The target is an ACT domain-containing protein from a Chloroflexota bacterium.

Target sequence: MLQEDHTMQAFIVEAANRPGELARVAETISARGVNVEAFCLSYGNKGAAAFLASDEKGIRSALDGQGFTYHQVPLLTISLEDKPGQVAWAAKRLGDAGVNIDLFAPVDYGTDHKATIAIGVDKVDEARRALSDHLTEWTIPERAFAGTLSR

Starting binder sequence: DDDDADFSEGDVFAFNRDGEVLRIDYTVTRDGDDVTVDATVEDLDGDEVEIAEIKLLFASAQFVLFVVVLESGRTLTVTVTANGTVSRLS

Here is the predicted structure of the unmutated complex.
């Protein structure tokens, strides 16, 4: 099967751990009108911006036009119940399968007491098998950055 | 400090597609099973951004997930792991 169900591409844009550089990346994406979910990453004293986009051509065009260095990482999207132990279960399941988690980000909270989680891993096929019953479809809503976490 | 697995404190930037950038400095304190998170948030000029609430959503030995609700109503979602910290600004 050539198609990857429930997988998105994260665009990892290397930026100095500096606010001006990150702002420039965000403005570049915004100027192209690409609908994205954005994350910042910090690894000690290094930083990066991660963008989840369904329009891969649009975001690539935006980044290439400004000369940013970036790479792509496939992300799985899963659904977990919004209750204690679910995240720990998922993390243990991946660990037992020998899969490292590089990114773990809740991206949506639905009306059915479930959360949608974007997960970046080093072994996508193994992760897909380990979490197969929890794979879900997710598209980036226009309101992904506002009011999605009510507690 | 030689504790490479220690992710009890750190910092990360957060931004949105409008180009707004904030810096979050956080501390995770563990006392037995009790986990607490403290954080401060600054804007690009280094001015403190007022926090209304910090919600701890999940904590384990593997990672911590919390939300910072700003007085403006904006939210920062932060996931802290041994591999690094991920943030998202509403």
């Amino acid at each position: 099967m050539l198609q990857e169900d429930h997988t998105m591409q994260a665009f990892i844009v290397e930026a100095a751990n500096r606010p001006g550089e990150l702002a420039r990346v965000a403005e570049t994406i915004s100027a192209r009108g690409v609908n994205v979910e954005a994350f910042c990453l910090s690894y000690g004293n290094k930083g990066a911006a991660a963008f989840l986009a369904s329009d891969e051509k649009g975001i690539r065009s935006a980044l290439d036009g400004q000369g940013f260095t970036y790479h792509q990482v496939p992300l799985l999207t899963i659904s977990l119940e919004d209750k204690p132990g679910q995240v720990a279960w998922a993390a243990k399941r991946l660990g037992d399968a020998g899969v490292n988690i590089d990114l773990f980000a809740p991206v949506d909270y639905g009306t059915d007491h479930k959360a949608t989680i974007a997960i970046g891993v080093d072994k996508v096929d193994e992760a897909r098998r380990a979490l197969s019953d929890h794979l879900t479809e997710w598209t980036i809503p226009e309101r992904a950055f506002a009011g999605t976490l009510s507690r | 400090d030689d504790d490479d697995a220690d992710f009890s404190e750190g910092d990360v930037f957060a931004f949105n597609r409008d180009g707004e950038v904030l810096r979050i400095d956080y501390t995770v304190t563990r006392d037995g099973d009790d986990v607490t998170v403290d954080a401060t948030v600054e804007d690009l000029d280094g001015d403190e951004v007022e926090i209304a609430e910090i919600k701890l959503l999940f904590a384990s030995a593997q990672f911590v997930l919390f939300v910072v609700v700003l007085e403006s109503g904006r939210t920062l979602t932060v996931t802290v792991t041994a591999n690094g910290t991920v943030s998202r600004l509403s």

All structures and changes in binding described here are computed predictions, not measurements.

The first design, F15N+D18N, ranked lower than the starting binder. F15, on the binder's first strand, had rested against the target's L22, A26, A38, F39, C40, A49 and F51, while the binder's loop residue D18 only grazed target S30. The variant could not be placed reliably on the target. A small, polar asparagine is probably a poor substitute for a ring in such a hydrophobic patch, although the two replacements were not tested separately. The starting binder remained the running best.

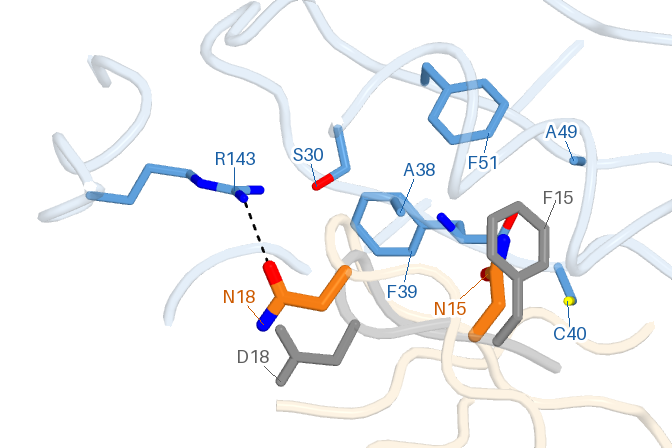
F15N+D18N near target S30, A38, F39, C40, A49 and F51, with old side chains in gray, new ones in orange and target residues in blue. In every panel, a dashed line is a polar contact in that particular model; a bond that most other predictions lack is treated as absent in the text.

With F13W+S87V, predicted affinity was essentially unchanged, and neither replacement was kept. On the binder's first strand, tryptophan covered target P19 and L22 as phenylalanine had, while trading contact with target R18 for N17. On the seventh strand, valine preserved the hydrogen bond to target C40. That bond joins backbone to backbone, so it does not require serine's hydroxyl.

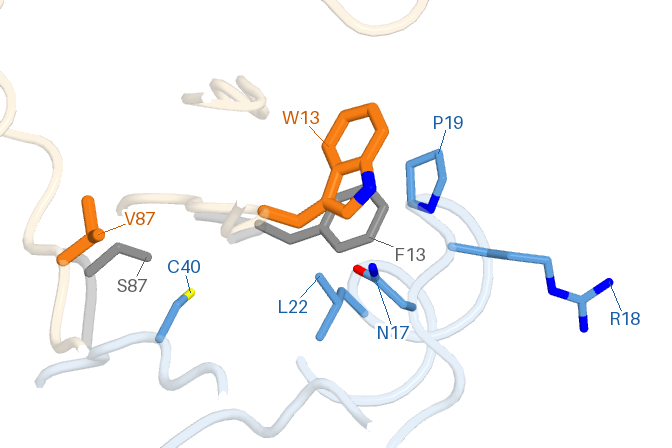
F13W+S87V beside target N17, R18, P19, L22 and C40.

F15Y+N16L was predicted to diminish binding, and it was discarded. Binder N16 had only brushed target A26, whereas its neighbor F15 occupied the broad hydrophobic patch. No dependable binding arrangement emerged for the variant. Tyrosine keeps the ring but adds a hydroxyl, which may be costly to bury without room or a hydrogen-bonding partner. The leucine could also have contributed.

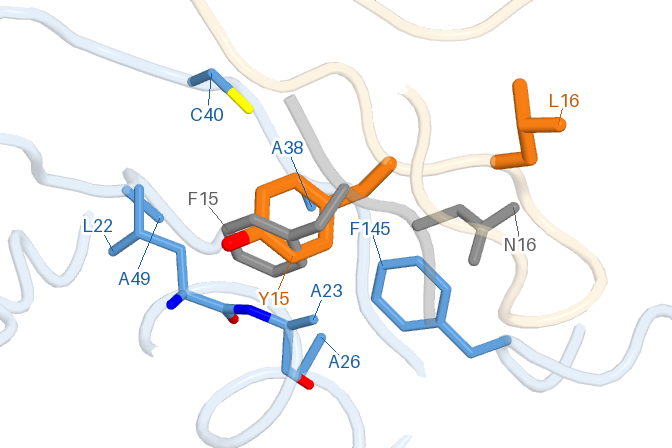
F15Y+N16L with target L22, A23, A26, A38, C40 and A49.

The pair V12H+Q62N raised predicted affinity sharply and became the running best. V12, on the binder's first strand, had lain against target C40 and S42, but histidine made only light contact with S42. In a binder loop, Q62 had skimmed target A91, and the shorter asparagine found no consistent partner. These sparser contacts do not explain the gain, and neither replacement can be credited alone.

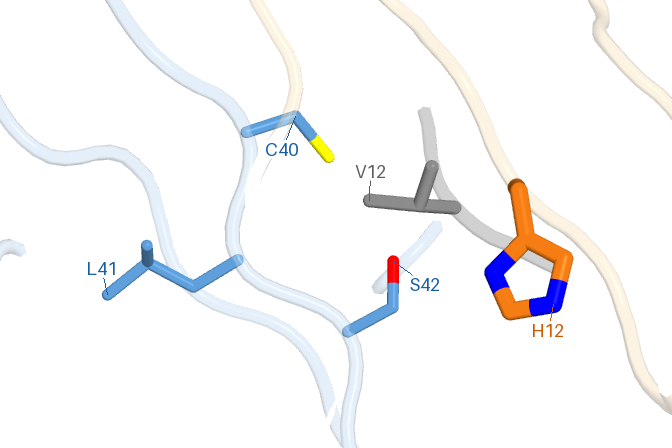
V12H beside target C40, L41 and S42.

G19A+S87Y ranked far lower than the running best and was rejected. G19, on the binder's second strand, had sat just within reach of the target helix at A23 and A26, and binder S87 had paired with the backbone of target C40. The variant had no trustworthy position on the target. Even a methyl group might crowd the helix, or the bulky tyrosine might disturb the strand pairing.

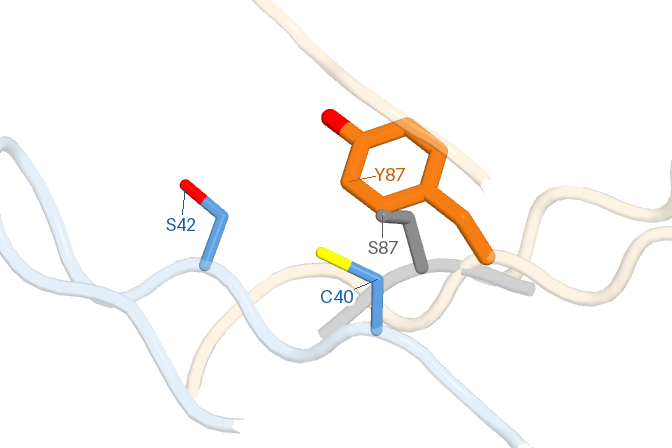
S87Y next to target C40 and S42.

On its own, G19K was predicted to destabilize the complex severely, so glycine stayed. The faint contact with target A23 and A26 gave way to a binder that could not be positioned with confidence. Here the loss belonged to position 19 alone. Glycine has only a hydrogen for a side chain, and it may matter because it lets the helix come close or suits the binder's local backbone shape. A residue with little contact is therefore not always free to change.

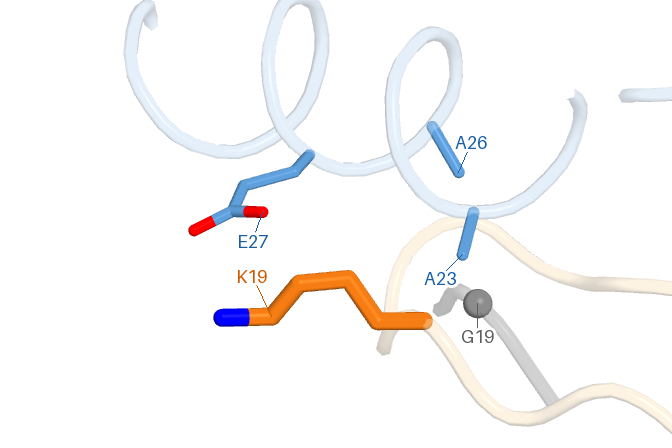
G19K facing target A23, A26 and E27.

After H12P+F13S, predicted affinity fell, and the running best stood. Proline lost the histidine's light touch on target S42. Binder F13 had covered target N17, P19 and L22, but serine reached only P19. Binder V21 also came away from target P19 and L22, and binder F15 exchanged target F51 for A23. Removing the ring probably loosened this hydrophobic cluster, while proline, which lacks a backbone NH, may have distorted the strand.

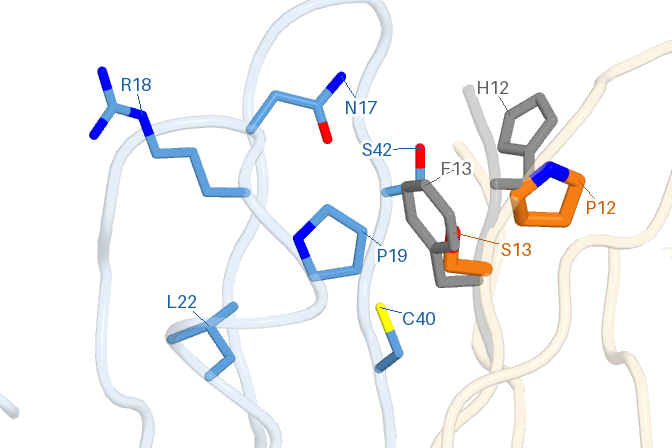
H12P+F13S near target N17, P19, L22, C40 and S42.

The single replacement T79S was predicted to boost binding and was carried forward. In the running best, this threonine on the binder's sixth strand had only skirted target F104 and P106. Serine settled against P106, and binder V86 gained contact with target A105. Dropping threonine's methyl group may have let the two surfaces sit closer together.

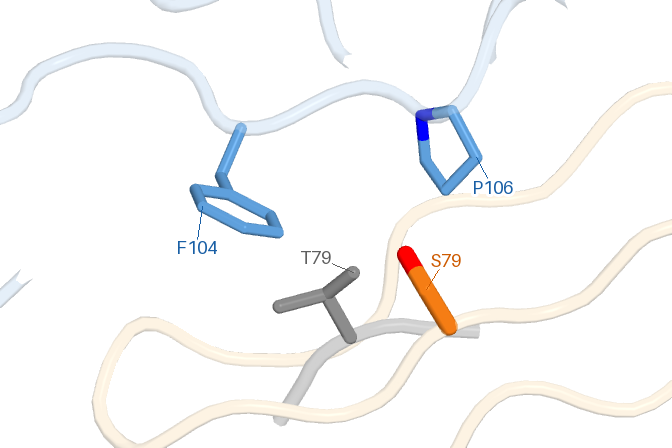
T79S beside target F104 and P106.

L57I+N62D ranked higher and became the running best. On the binder's fourth strand, isoleucine leaned on target Y109 just as leucine had. Binder N62 had made only glancing contact with target A88, whereas aspartate nestled against it and hydrogen-bonded to its backbone. A carboxylate is a good acceptor for a backbone NH, which offers a plausible reason for the gain. However, isoleucine's branched side chain also suits a strand, and the two effects were not separated.

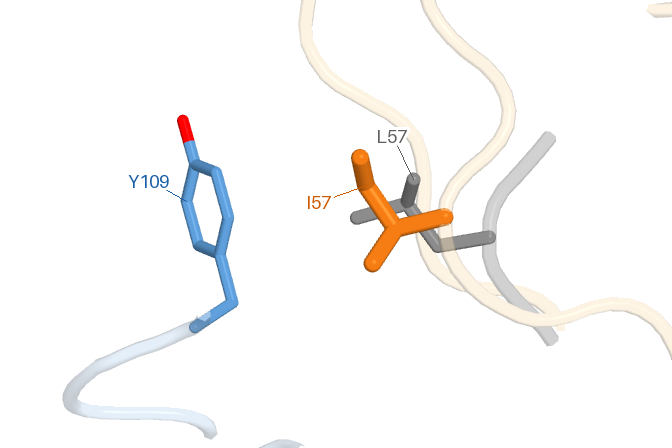
L57I against target Y109.

For G19V+R88Y, predicted affinity fell steeply, and the design was dropped. Valine pressed on target A23 and E27, which glycine had scarcely reached, while binder V21 lost target P19 and L22 and binder D62 lost its packing against target A88. On the binder's seventh strand, R88 had formed a salt bridge with target E37 and lain against F39. Tyrosine still touched both and hydrogen-bonded to E37, but it carried no complementary charge. Crowding at the helix, the missing salt bridge or both could account for the loss.

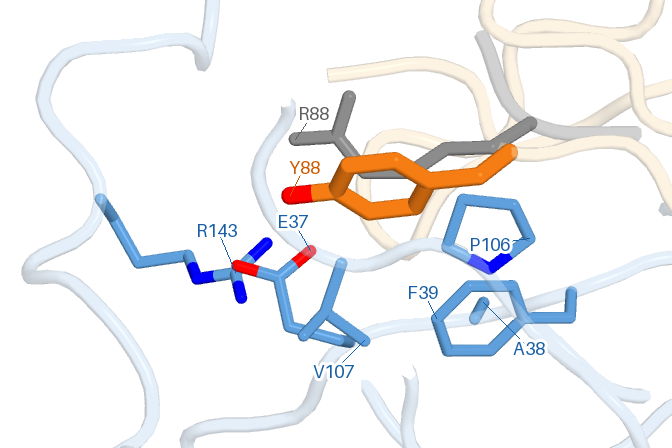
R88Y with target E37, A38, F39 and R143.

R17T+L65W was predicted to diminish binding greatly and was not retained. The binder's loop residue R17 had hydrogen-bonded to target N35 and lain along V36 and R143, despite sharing the latter's positive charge. Threonine gave these up for a backbone hydrogen bond with target S30. On the binder's fifth strand, L65 had contacted target P106, and tryptophan spread further onto D108, Y109 and A115, while binder V67 lost Y109. The larger ring may have displaced a useful contact, and threonine was probably too short to stand in for arginine.

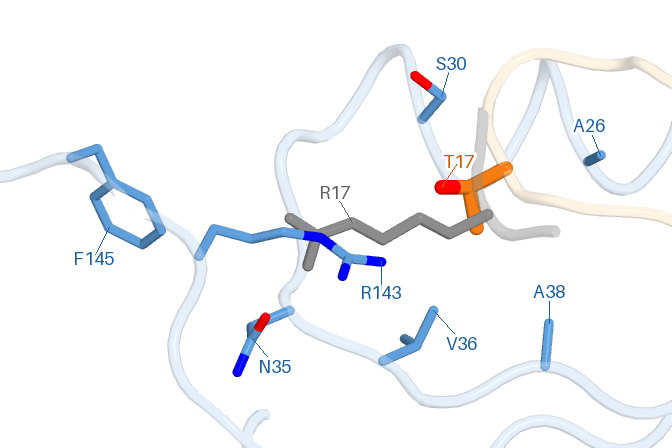
R17T near target S30, N35, V36 and R143.

With L65S alone, the design ranked lower, so leucine remained. Serine hardly reached target P106, against which leucine had fitted. Proline's ring presents a nonpolar surface, and a short, polar side chain probably left it poorly covered. Together with the tryptophan design, this suggested that binder position 65 suits a hydrophobic residue of moderate size.

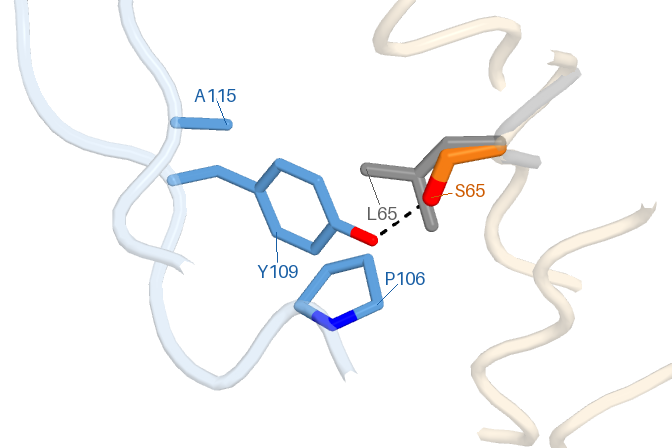
L65S with target P106, Y109 and A115.

The combination F13D+V86I was predicted to destabilize the complex strongly and was set aside. Binder F13 had packed against target P19 and L22, but aspartate only brushed these and C40. On the binder's seventh strand, isoleucine kept valine's contact with target F39 and swapped A105 for L41. Binder H12 gained contact along target C40 to S42, while binder V21 and D62 lost packing against target A23 and A88, respectively. A charge beside a hydrophobic surface seems the likelier culprit, though it was not isolated.

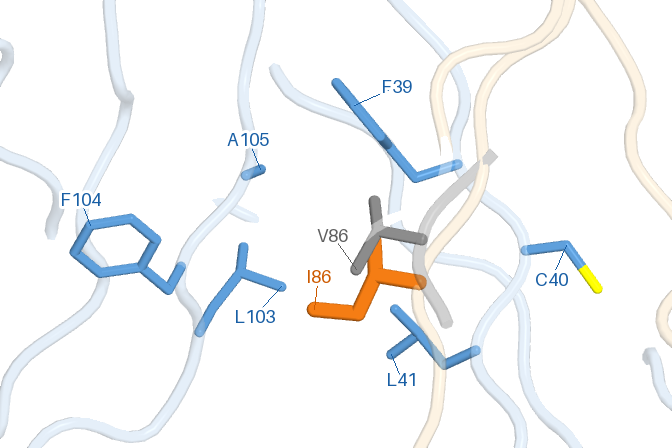
V86I among target F39, C40, L41 and A105.

T85K+R88D lowered predicted affinity by a wide margin and was not adopted. Binder T85 had paired with the backbone of target S42, and binder R88 had bridged to target E37. No reliable arrangement of the complex was found for the variant. Aspartate would bring a negative charge toward that glutamate, plausibly turning attraction into repulsion, but the lysine's share in the loss is unknown.

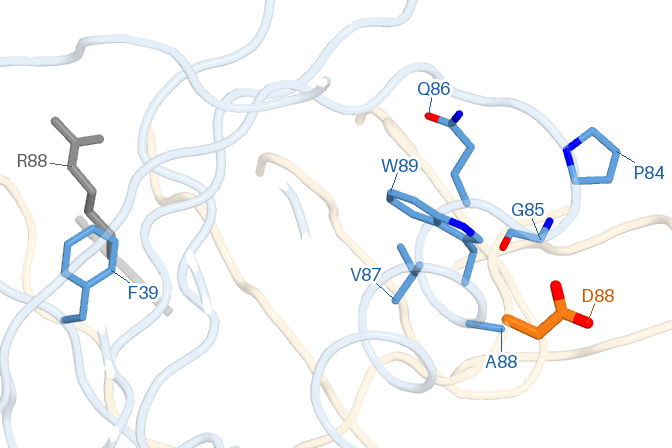
R88D, with the variant laid onto the earlier design's pose, shown with target F39, Q86, V87, A88 and W89.

I54V+T85I ranked about level with the running best, which was kept. Position 54, on the binder's fourth strand, had no lasting target contact with either side chain. At binder position 85, isoleucine maintained the backbone hydrogen bond to target S42. Threonine and isoleucine both branch next to the backbone and favor strands, which may explain the tolerance. Binder D62 lost its packing against target A88 without an evident penalty.

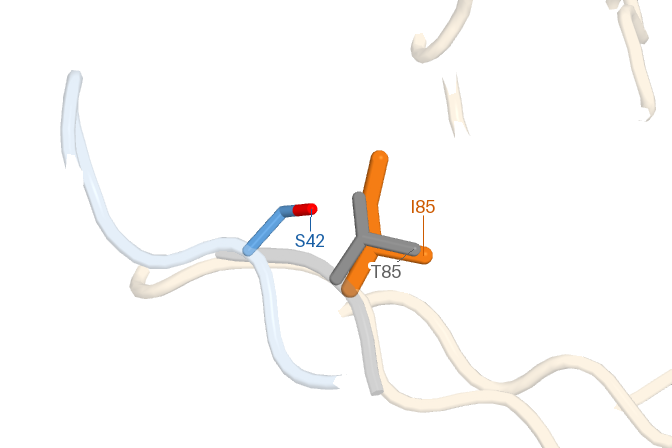
T85I beside target S42.

With F63W+T85N, predicted affinity fell, and both replacements were left behind. F63, on the binder's fifth strand, had contacted target V87 and F104. Tryptophan kept V87 but met I117 instead of F104, and the adjacent binder D62 no longer packed against target A88. Asparagine retained the backbone bond to target S42. The larger ring may have fitted less well, or asparagine, a poorer strand former, may have weakened the binder's edge strand.

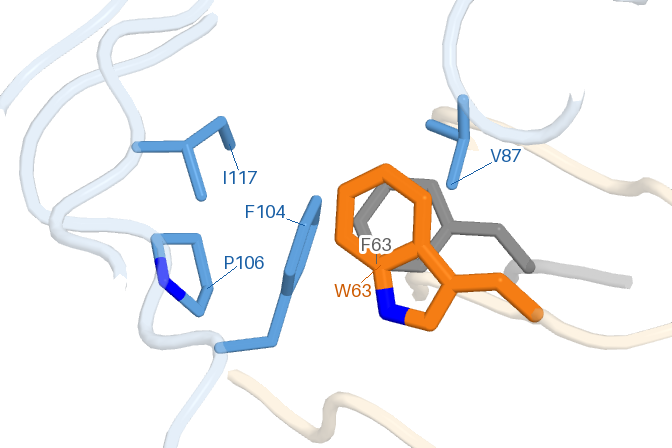
F63W among target V87, F104, P106 and I117.

R17K+S87V ranked much lower, leaving the running best in place. Lysine stayed against target R143 but lost arginine's hydrogen bond to target N35 and its contact with V36. Valine again preserved the backbone bond to target C40. Since S87V had appeared earlier in a design with unchanged predicted affinity, suspicion fell mainly on R17K, although the background differed. Arginine's reach and flat hydrogen-bonding group probably mattered more than positive charge alone.

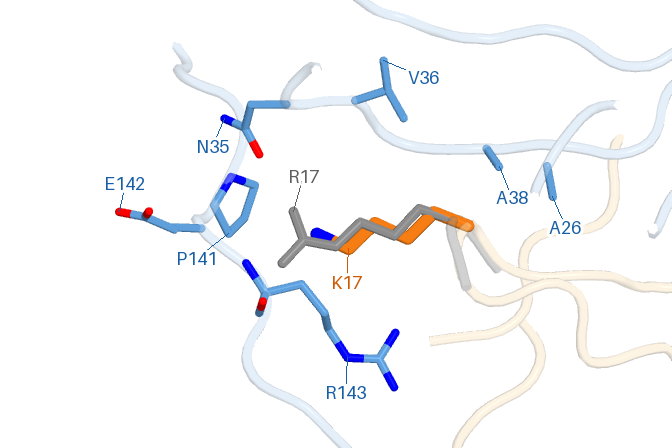
R17K near target N35, V36, A38 and R143.

The best design overall came from the L57I+N62D step and carried V12H+L57I+Q62D+T79S relative to the starting binder. It ranked far higher than the start, and its interface was predicted with confidence. In that model, binder H12 hydrogen-bonded to target S42.

Final binder sequence: DDDDADFSEGDHFAFNRDGEVLRIDYTVTRDGDDVTVDATVEDLDGDEVEIAEIKLIFASADFVLFVVVLESGRTLTVSVTANGTVSRLS

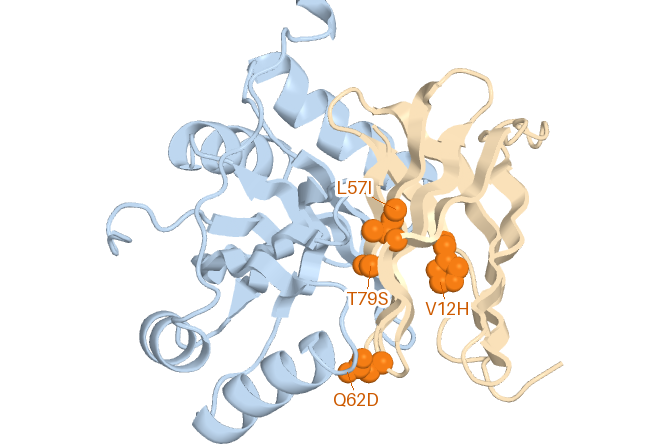
The whole final complex, with the target in pale blue, the binder in pale orange and the side chains that differ from the start as orange spheres.

For this target, the predictions favor a binder that covers its hydrophobic surfaces while pairing with an exposed strand. On one side, that means phenylalanine at binder position 15 for the patch around target L22, F39 and F51, an aromatic ring at 13 over target P19 and L22, and glycine at 19 facing the helix. Binder positions 85 and 87 pair with the backbone of target S42 and C40, and strand-friendly residues such as isoleucine at 85 and valine at 87 appear tolerated. Arginines are favored at binder positions 17 and 88, reaching target N35 and E37, respectively.

On the other side, the predictions favor binder F63 against target V87 and F104, a medium hydrophobic residue at 65 and a small serine at 79 against target P106, and an aliphatic residue at 57 against target Y109. Histidine at binder position 12 and aspartate at 62 offer hydrogen bonds to target S42 and the A88 backbone, though each arrived with a companion replacement.

The predictions argue against any side chain at binder position 19, polar or charged substitutes at 13, 15 and 65, loss of either arginine, and tryptophan at 63 or 65. Only G19K and L65S were shown to be unfavorable on their own, so the other cautions are inferences from paired replacements.